# Fitting a minibinder to a bacterial FHA domain

The target is an FHA domain-containing protein from Gammaproteobacteria, and the sequence used here may be just one domain of it. The site spans a loop with both acidic and hydrophobic side chains, neighbouring strands and turns of mixed charge, and the C-terminal tail.

Target sequence: MALLAQLVDDVVVSKFDLQPGRLSIGRHPDNDIMIDDISVSGHHAMIEVVPSEYLEGTLEFFIVDQGSKNGTFVNESPVRERERLVDGDVIRLAWNKFKLIDTGSSQFTSTAHVLQ

The binder is a 70-residue miniprotein with three helices.

Starting binder: NPNEMSEADVEALYEEIRAVLEANGISQGKFTLEKFRRLVREVARTQKSPEAVRARVIRVFSSPIRQALQ

The predicted pose of the binder on its target:
């Protein structure tokens, strides 16, 4: 189970479940996630949740910038068109931050140790 | 490209990940070296050193492995 956590001053203020398909983010109320901030474009970005090509039965996540005025960033690197997201990534739309949380990430430092 | 992992290091990391999948009984599906090379190149576009590329590639697999073990 994965979610997008909205952050204000590093505190989670909202959580949005990520299901297979697309989840739109922007100032326009038609978005799945509406951000009431003039710095955010009406249709700013989109999260894509797709089946993994690598591990059967698992999901991968991407962020797509939809031509935003003030940009979309992953860990402070600008997204040109489409970028992969991994657990723990911080996504910023203009001045609005979100964090990708994929179930059990804080409990899964042992996987990183095994791979190292 | 100086920020990319060497081919030897790419192959070694691929085998490490395969070993973790096998040790945990996780179905690999069509996880081939060629698909892995494409992933490594994709990651290298946004990373500033071979070590940063390696670290992020590991993170790409950490969450799916956790999902598969649940």
């Amino acid at each position: 189970m994965a979610l997008l956590a909205q952050l204000v001053d590093d505190v989670v203020v909202s959580k949005f479940d990520l299901q297979p398909g697309r989840l739109s983010i922007g100032r326009h109320p038609d978005n799945d996630i509406m951000i009431d901030d003039i710095s955010v474009s009406g249709h700013h970005a989109m999260i894509e949740v797709v089946p993994s090509e690598y591990l059967e039965g698992t999901l991968e996540f991407f962020i797509v910038d939809q031509g935003s005025k003030n940009g979309t960033f992953v860990n402070e690197s600008p997204v040109r068109e489409r970028e992969r997201l991994v657990d723990g990534d911080v996504i910023r739309l203009a001045w609005n931050k979100f964090k990708l949380i994929d179930t059990g990430s804080s409990q899964f430092t042992s996987t990183a140790h095994v791979l190292q | 490209n100086p920020n990319e992992m060497s081919e030897a290091d790419v192959e070694a990391l691929y085998e490490e990940i395969r070993a973790v999948l096998e040790a945990n009984g996780i179905s690999q599906g069509k996880f081939t070296l060629e698909k892995f090379r494409r992933l490594v190149r994709e990651v290298a576009r946004t990373q500033k050193s071979p070590e940063a590329v390696r670290a992020r590639v590991i993170r790409v697999f950490s969450s799916p492995i956790r999902q598969a073990l649940q």

The structures and binding effects below may look plausible, but all are computed, not measured. A script picks the changes, and each design is built from and compared with the best so far, the incumbent. Changes carry forward only when a design beats it.

## The target's tail and the binder's loop

The binder's Arg66 forms a salt bridge with target Asp87 and rests against Gly104, Ser105 and Phe108. Does R66I tighten or loosen the modelled complex? Neither. The binder shifts and isoleucine finds no lasting partner, so the arginine's contacts appear dispensable.

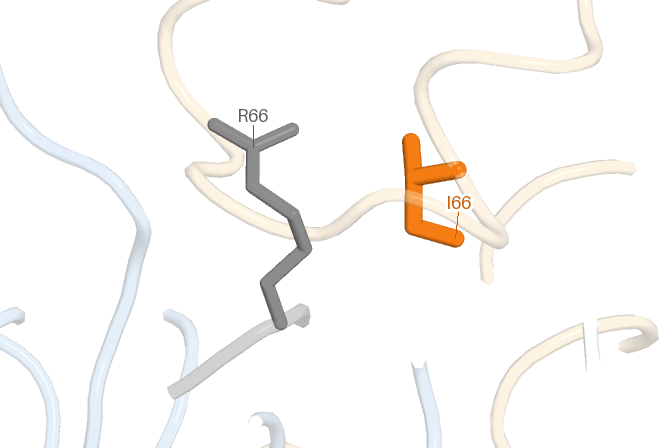
R66I, with the old binder laid onto the new pose, the old side chain gray and the new orange; target residues, blue elsewhere, are too distant to draw. The close-ups each come from a single predicted structure, whose polar contacts are dashed; only those that persist from model to model count as bonds in the text.

In the binder's first helix, Val20 touches target Val114. Should V20F go into an affinity-maturation round? It is optional, as predicted binding is about the same. Phenylalanine meets target Thr111 instead, probably an even trade.

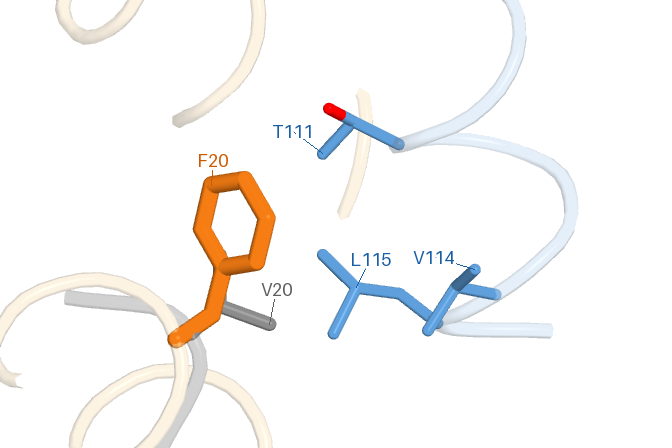
V20F beside target Thr111, Val114 and Leu115.

Gly29, in the loop after that helix, has no stable contact with the target. What does G29K do to binding? It strengthens predicted binding, and this design becomes the incumbent. Lys29 finds no steady partner either, but its neighbour Lys30 now lies against target Glu53, Tyr54 and Glu56. Replacing a flexible glycine may settle the loop into a useful shape.

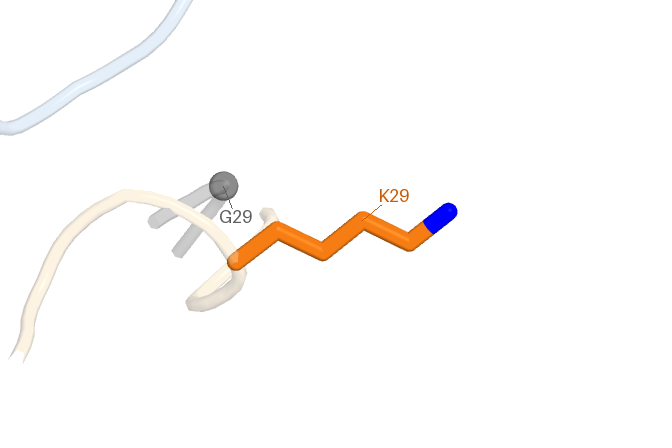
G29K, with no target residue near enough to draw.

## Around the target's Arg84 and Val86

Glu42, on the binder's second helix, makes a salt bridge with target Arg84. What is the net effect of E42N? A loss in computed binding. Asparagine only grazes target Glu83, and is probably a poor substitute because it is both shorter and uncharged.

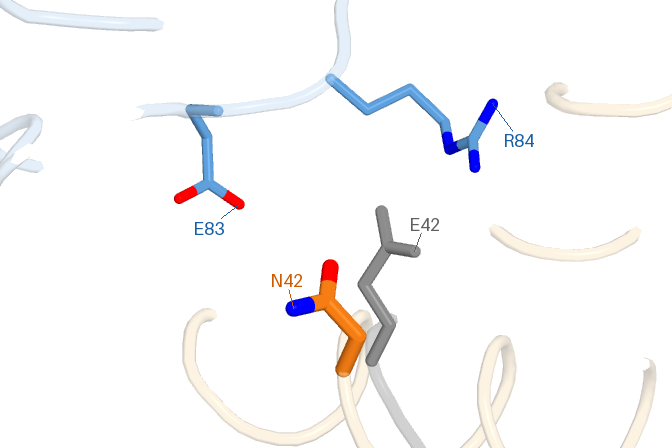
E42N with target Glu83 and Arg84.

Binder Leu39 nestles against target Tyr54 and Arg84, while binder Arg54 hydrogen-bonds to the backbone of target Leu115. Would L39Y with R54A make a stronger or weaker binder? Far weaker, by prediction. The model cannot place the binder reliably, so there are no new contacts to interpret, and neither change can be blamed alone.

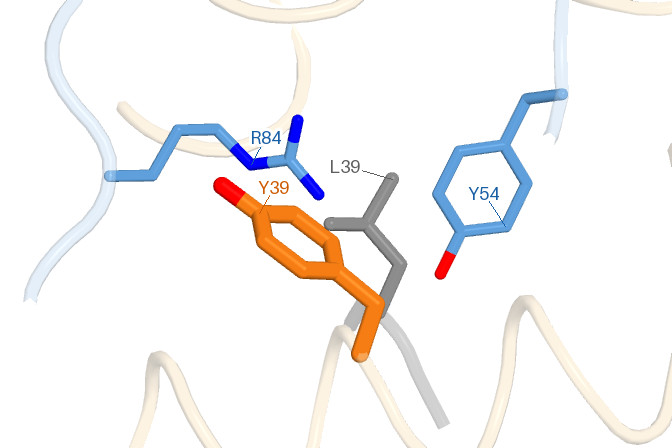
L39Y near target Tyr54 and Arg84.

Besides Arg54 and its bond to target Leu115, the binder's third helix carries Arg59, which touches target Val86 and hydrogen-bonds to the Asp87 backbone. Does R54E with R59K improve recognition of the target? No, predicted recognition is essentially unaffected. Glu54 has no steady contact and Lys59 keeps only Val86, suggesting that the binder can spare those hydrogen bonds.

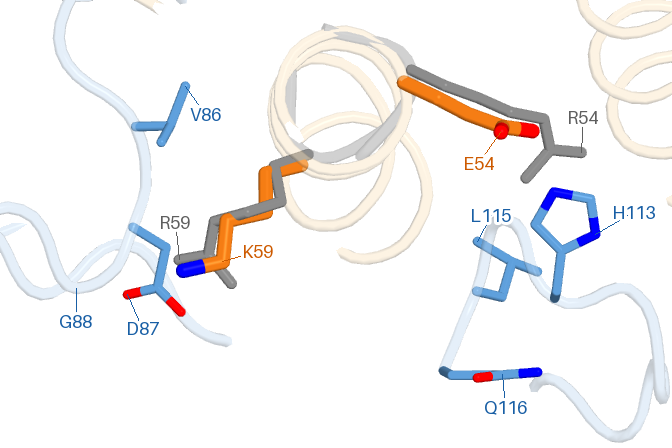
R54E and R59K, with target residues including Val86, Asp87 and Leu115.

Binder Arg56 hydrogen-bonds to the backbone of target Arg84 and pairs with Asp89, while binder Ser63 hydrogen-bonds to target Asp102. Does R56S with S63D tighten or loosen the modelled complex? It loosens it. Ser56 merely brushes target Val86, as Asp63 does Gly104, and the binder shifts, gaining contacts near target Asn75 and Glu83 but losing others at Glu53. The lost salt bridge, repulsion between Asp63 and Asp102, or both could be responsible.

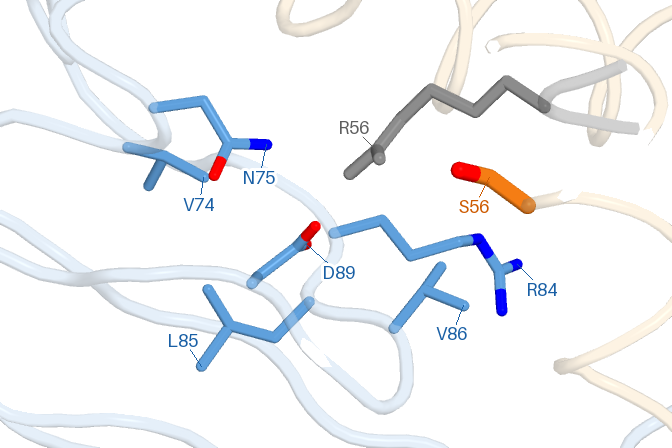
R56S amid target residues including Arg84, Val86 and Asp89.

## The target's Tyr54 loop and its surroundings

Binder Ser27 skims target Leu55 and Glu56, and binder Phe61 leans on target Tyr54. Should S27R and F61D go into affinity maturation together? No, they are predicted to undermine binding severely. Arg27 has no lasting partner, Asp61 hardly reaches Tyr54, and the binder moves, pulling its Lys30 off the target loop. A charge replacing a hydrophobic contact is a plausible cause, though the changes are not tested separately.

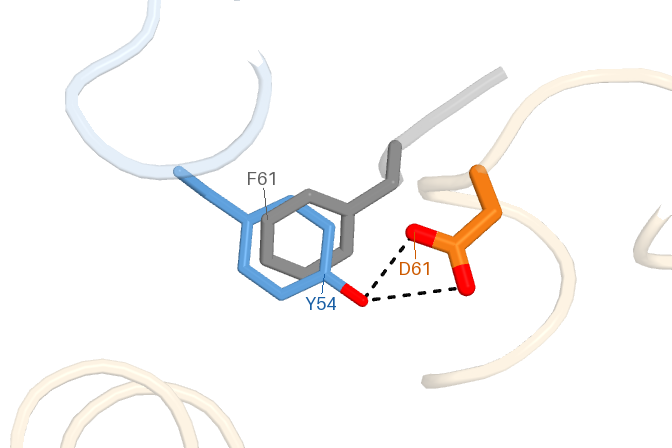
F61D next to target Tyr54.

Binder Lys30 lies along target Glu53, Tyr54 and Glu56 and hydrogen-bonds to the Ser52 backbone. What does K30L do? Nothing notable: computed binding holds steady. Leucine loses the hydrogen bond but covers the same patch, so a positive charge seems unnecessary here.

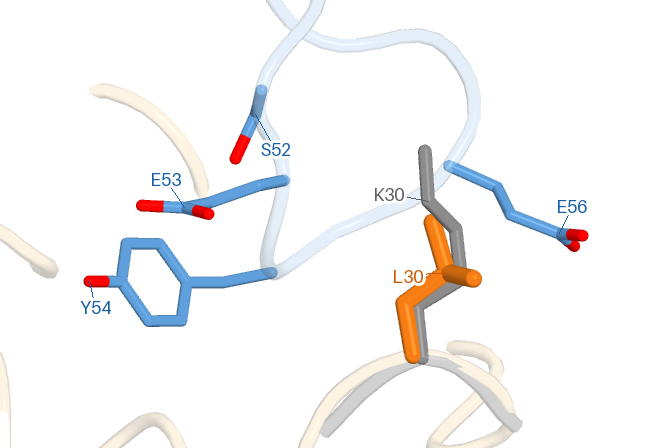
K30L with target Ser52, Glu53, Tyr54 and Glu56.

Binder Leu39 still sits against target Tyr54 and Arg84. What is the net effect of L39W? A large predicted loss. Tryptophan keeps Tyr54 but not Arg84, and the binder is displaced. Its Ile26 and Gln28 find new contacts while its Leu21 and Lys30 lose old ones. The double ring may be too bulky for the space leucine fills.

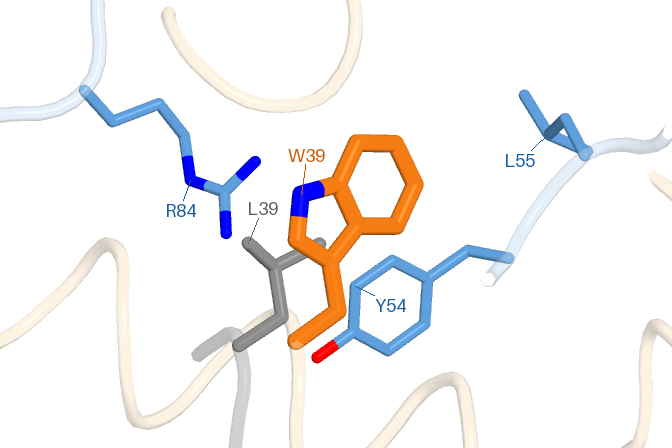
L39W with target Tyr54, Leu55 and Arg84.

Binder Ile58 contacts target Ala112 and Leu115, and binder Arg59 holds target Val86 and the Asp87 backbone. Would I58E with R59K be stronger or weaker? Neither, as the prediction is comparable to the incumbent's. Glu58 lets go of the tail, Lys59 retains Val86, and binder Ser63 gains a hydrogen bond to the backbone of target Asp102. The tail contact may matter little, or its loss may be offset.

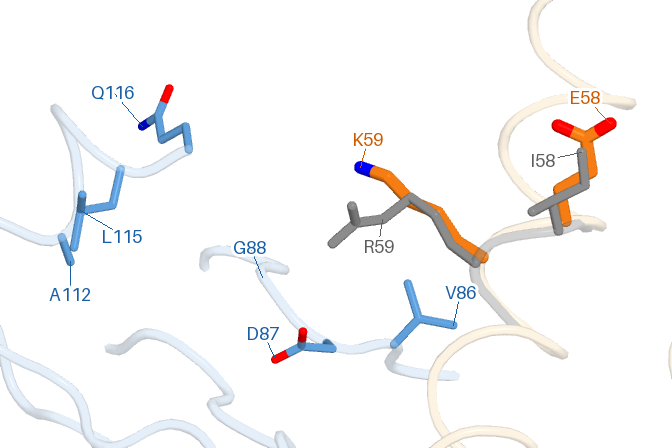
I58E and R59K, with target residues including Val86, Ala112 and Leu115.

With binder Arg59 still on target Val86 and Asp87, and binder Phe61 on target Tyr54, does R59K with F61M improve recognition? Yes, predicted recognition improves, and both changes join G29K in the incumbent. Lys59 touches Val86 and Met61 touches Tyr54, so no new partner explains the gain. Flexible methionine might fit more comfortably, but neither change is tested alone.

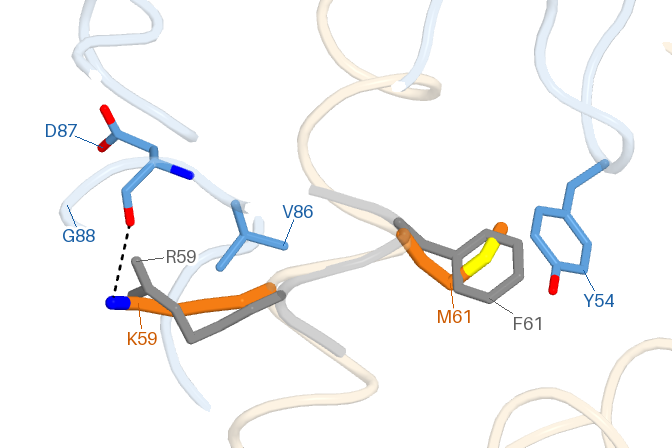
R59K and F61M with target Tyr54, Val86, Asp87 and Gly88.

## The C-terminal part of the binder's third helix

Binder Leu69 makes no sustained contact with the target. Does L69Y tighten or loosen the modelled complex? It loosens it. Tyrosine has no steady partner either, and binder Ile17 and Val20 actually gain contact with target Leu115. The contacts leave this loss unexplained.

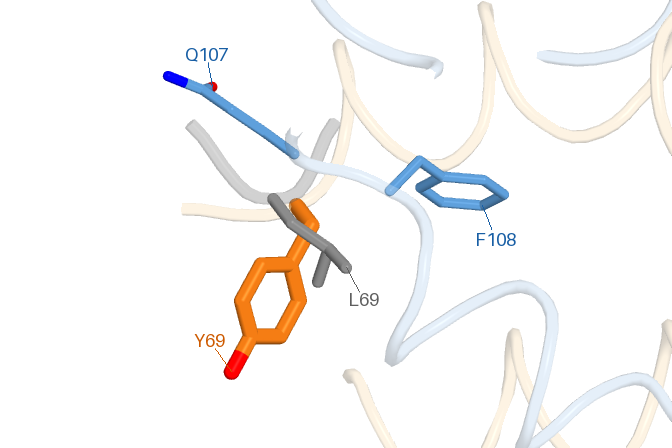
L69Y near target Gln107 and Phe108.

Binder Ser62 lightly brushes target Ser106 and Phe108. Does S62K belong in an affinity-maturation round? No, it is expected to undermine binding. Lysine forms a salt bridge with target Asp102 and a hydrogen bond to the backbone of target Leu59, but the binder shifts. Although its Arg66 gains target Asp87, its Ser63 loses Asp102 and its Pro64 leaves Leu55 and Thr58. The rearrangement apparently costs more than the new bonds return.

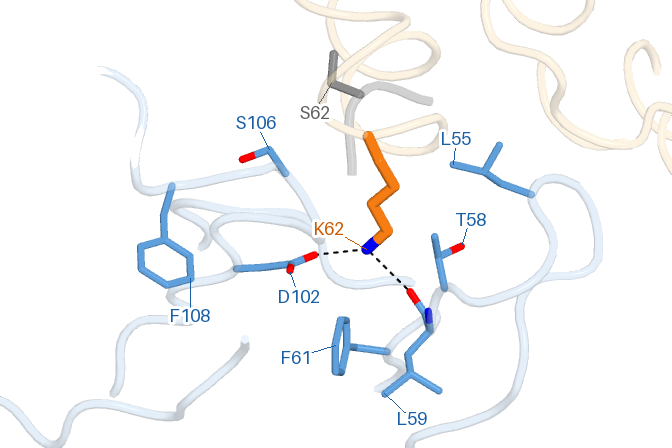
S62K among target residues including Leu59, Asp102, Ser106 and Phe108.

Binder Pro64 rests on target Leu55 and Thr58. What does P64L do to binding? It strengthens it in the model, and the change enters the incumbent. Leucine keeps those partners and adds target Ser52, Tyr54 and Glu60. Binder Arg38 gains a salt bridge with target Glu53, binder Met61 moves from Tyr54 to Leu55, and binder Phe31 and Val60 lose contacts. Leucine probably covers the target loop more fully, and may suit a helix better than proline does.

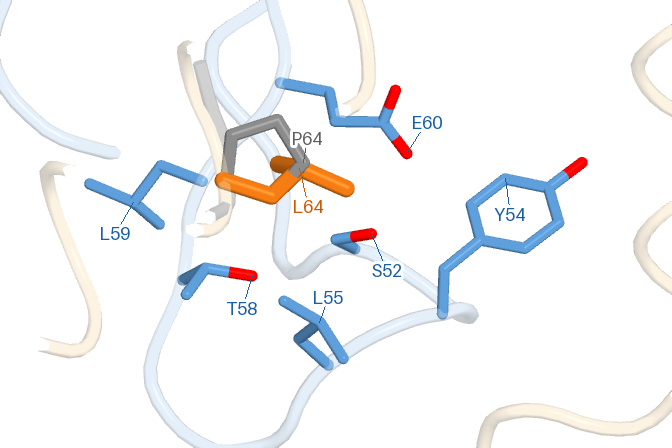
P64L with target Ser52, Tyr54, Leu55, Thr58, Leu59 and Glu60.

## The target loop and the acidic patches

Binder Lys30 still lines the target loop from Ser52 to Glu56, while binder Arg56 engages target Val86, Asp89 and the Arg84 backbone. What is the net effect of K30L with R56M? A loss in predicted binding. Leu30 stays on the loop without the hydrogen bond, and Met56 keeps only Val86. Since K30L alone is neutral in an earlier incumbent, losing Arg56's polar bonds is the likelier cause.

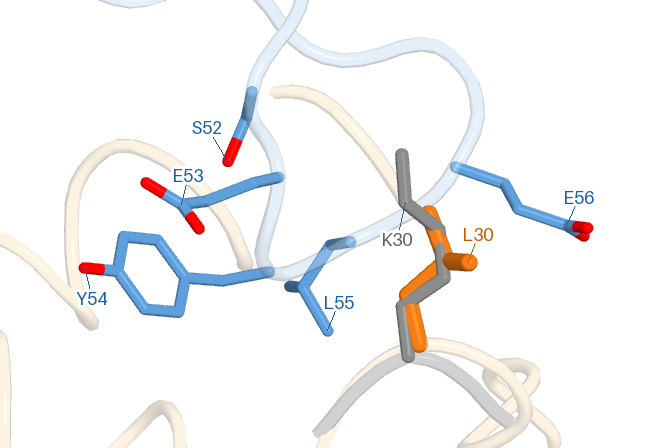
K30L beside the target loop from Ser52 to Glu56.

Binder Lys30 has those same loop contacts, and binder Lys59 now touches target Val86 and bonds to the Asp87 backbone. Would K30N with K59R give a stronger or weaker binder? A comparable one, by prediction. Asn30 only skims the loop, while Arg59 keeps lysine's contacts and adds a salt bridge with target Asp89. The effects may cancel, or both may be small.

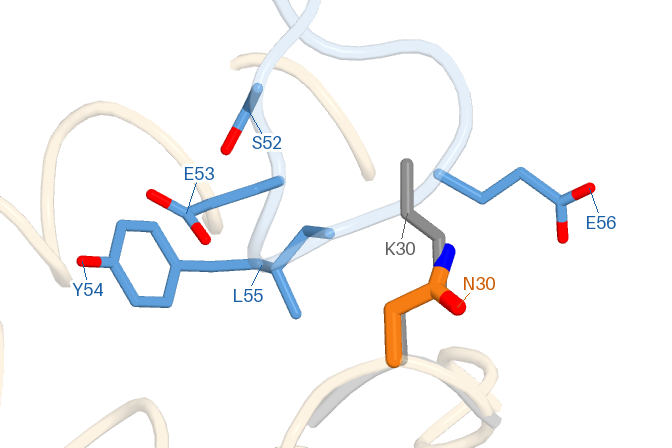
K30N beside target Ser52 through Glu56.

In this incumbent, binder Leu39 touches only target Tyr54. Does L39W improve recognition in this setting? No, predicted recognition is far worse. Tryptophan reaches target Tyr54 and Arg84, and binder Phe31 and Val60 regain contacts, but binder Arg38 loses target Glu53 and binder Leu64 loses Thr58. The bulky ring again seems to disturb the surrounding fit.

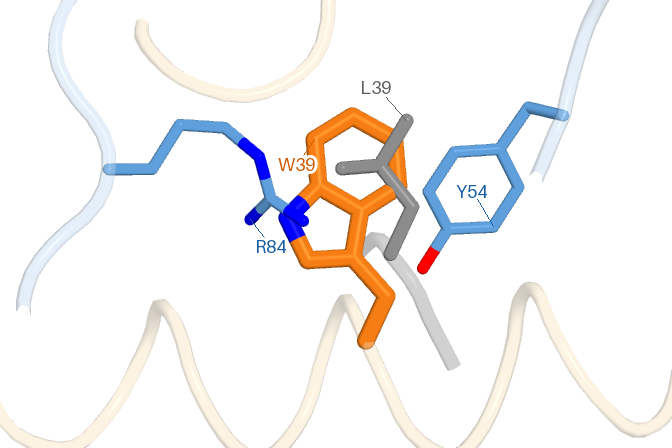
L39W with target Tyr54 and Arg84.

Binder Ser63 hydrogen-bonds to target Asp102. Does S63K tighten or loosen the modelled complex? Neither. Lysine lies against Asp102, forms a salt bridge with it and bonds to the backbone of target Leu59. The cost of pinning down a long, well-solvated side chain may absorb the benefit.

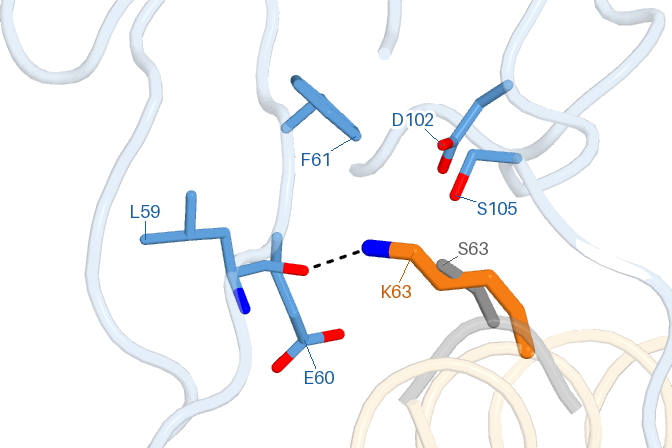
S63K with target residues including Leu59 and Asp102.

## The whole interface

The best design carries G29K, R59K, F61M and P64L. It is predicted to bind far better than the starting binder, and its interface is modelled with confidence.

Final binder: NPNEMSEADVEALYEEIRAVLEANGISQKKFTLEKFRRLVREVARTQKSPEAVRARVIKVMSSLIRQALQ

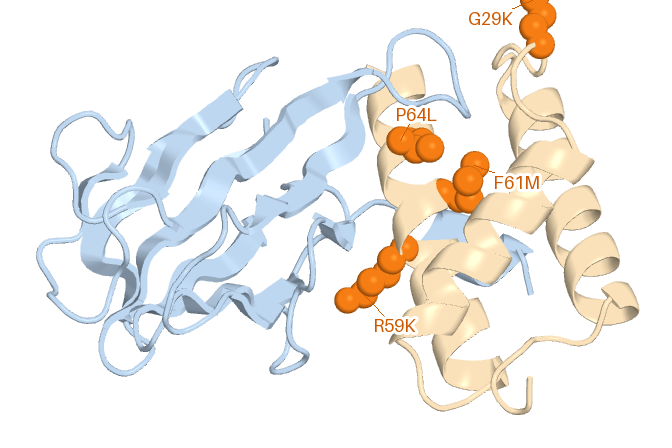
The final complex, with the target pale blue, the binder pale orange and the changed side chains as orange spheres.

The predictions favor a binder that surrounds the target's Tyr54 and Leu55 with hydrophobic side chains of moderate size: leucine at binder positions 39 and 64, and methionine at 61, which arrives together with Lys59. In the binder's loop they prefer lysine to glycine at 29, while 30 accepts lysine or leucine.

They also favor complementary charges on the neighbouring strands, with binder Glu42 facing target Arg84 and binder Arg56 facing target Asp89. Lysine or arginine appears to serve at binder position 59, and serine or lysine at 63, opposite target Asp102. Binder positions 20, 54, 58 and 66, near the target's tail, look more forgiving.

The predictions weigh most heavily against tryptophan at binder position 39, and against the pairs that put tyrosine at 39 or aspartate at 61. They also discourage removing the charge at 42 or 56, tyrosine at 69, and lysine at 62, whose new salt bridge comes with a shifted binder and the loss of neighbouring contacts.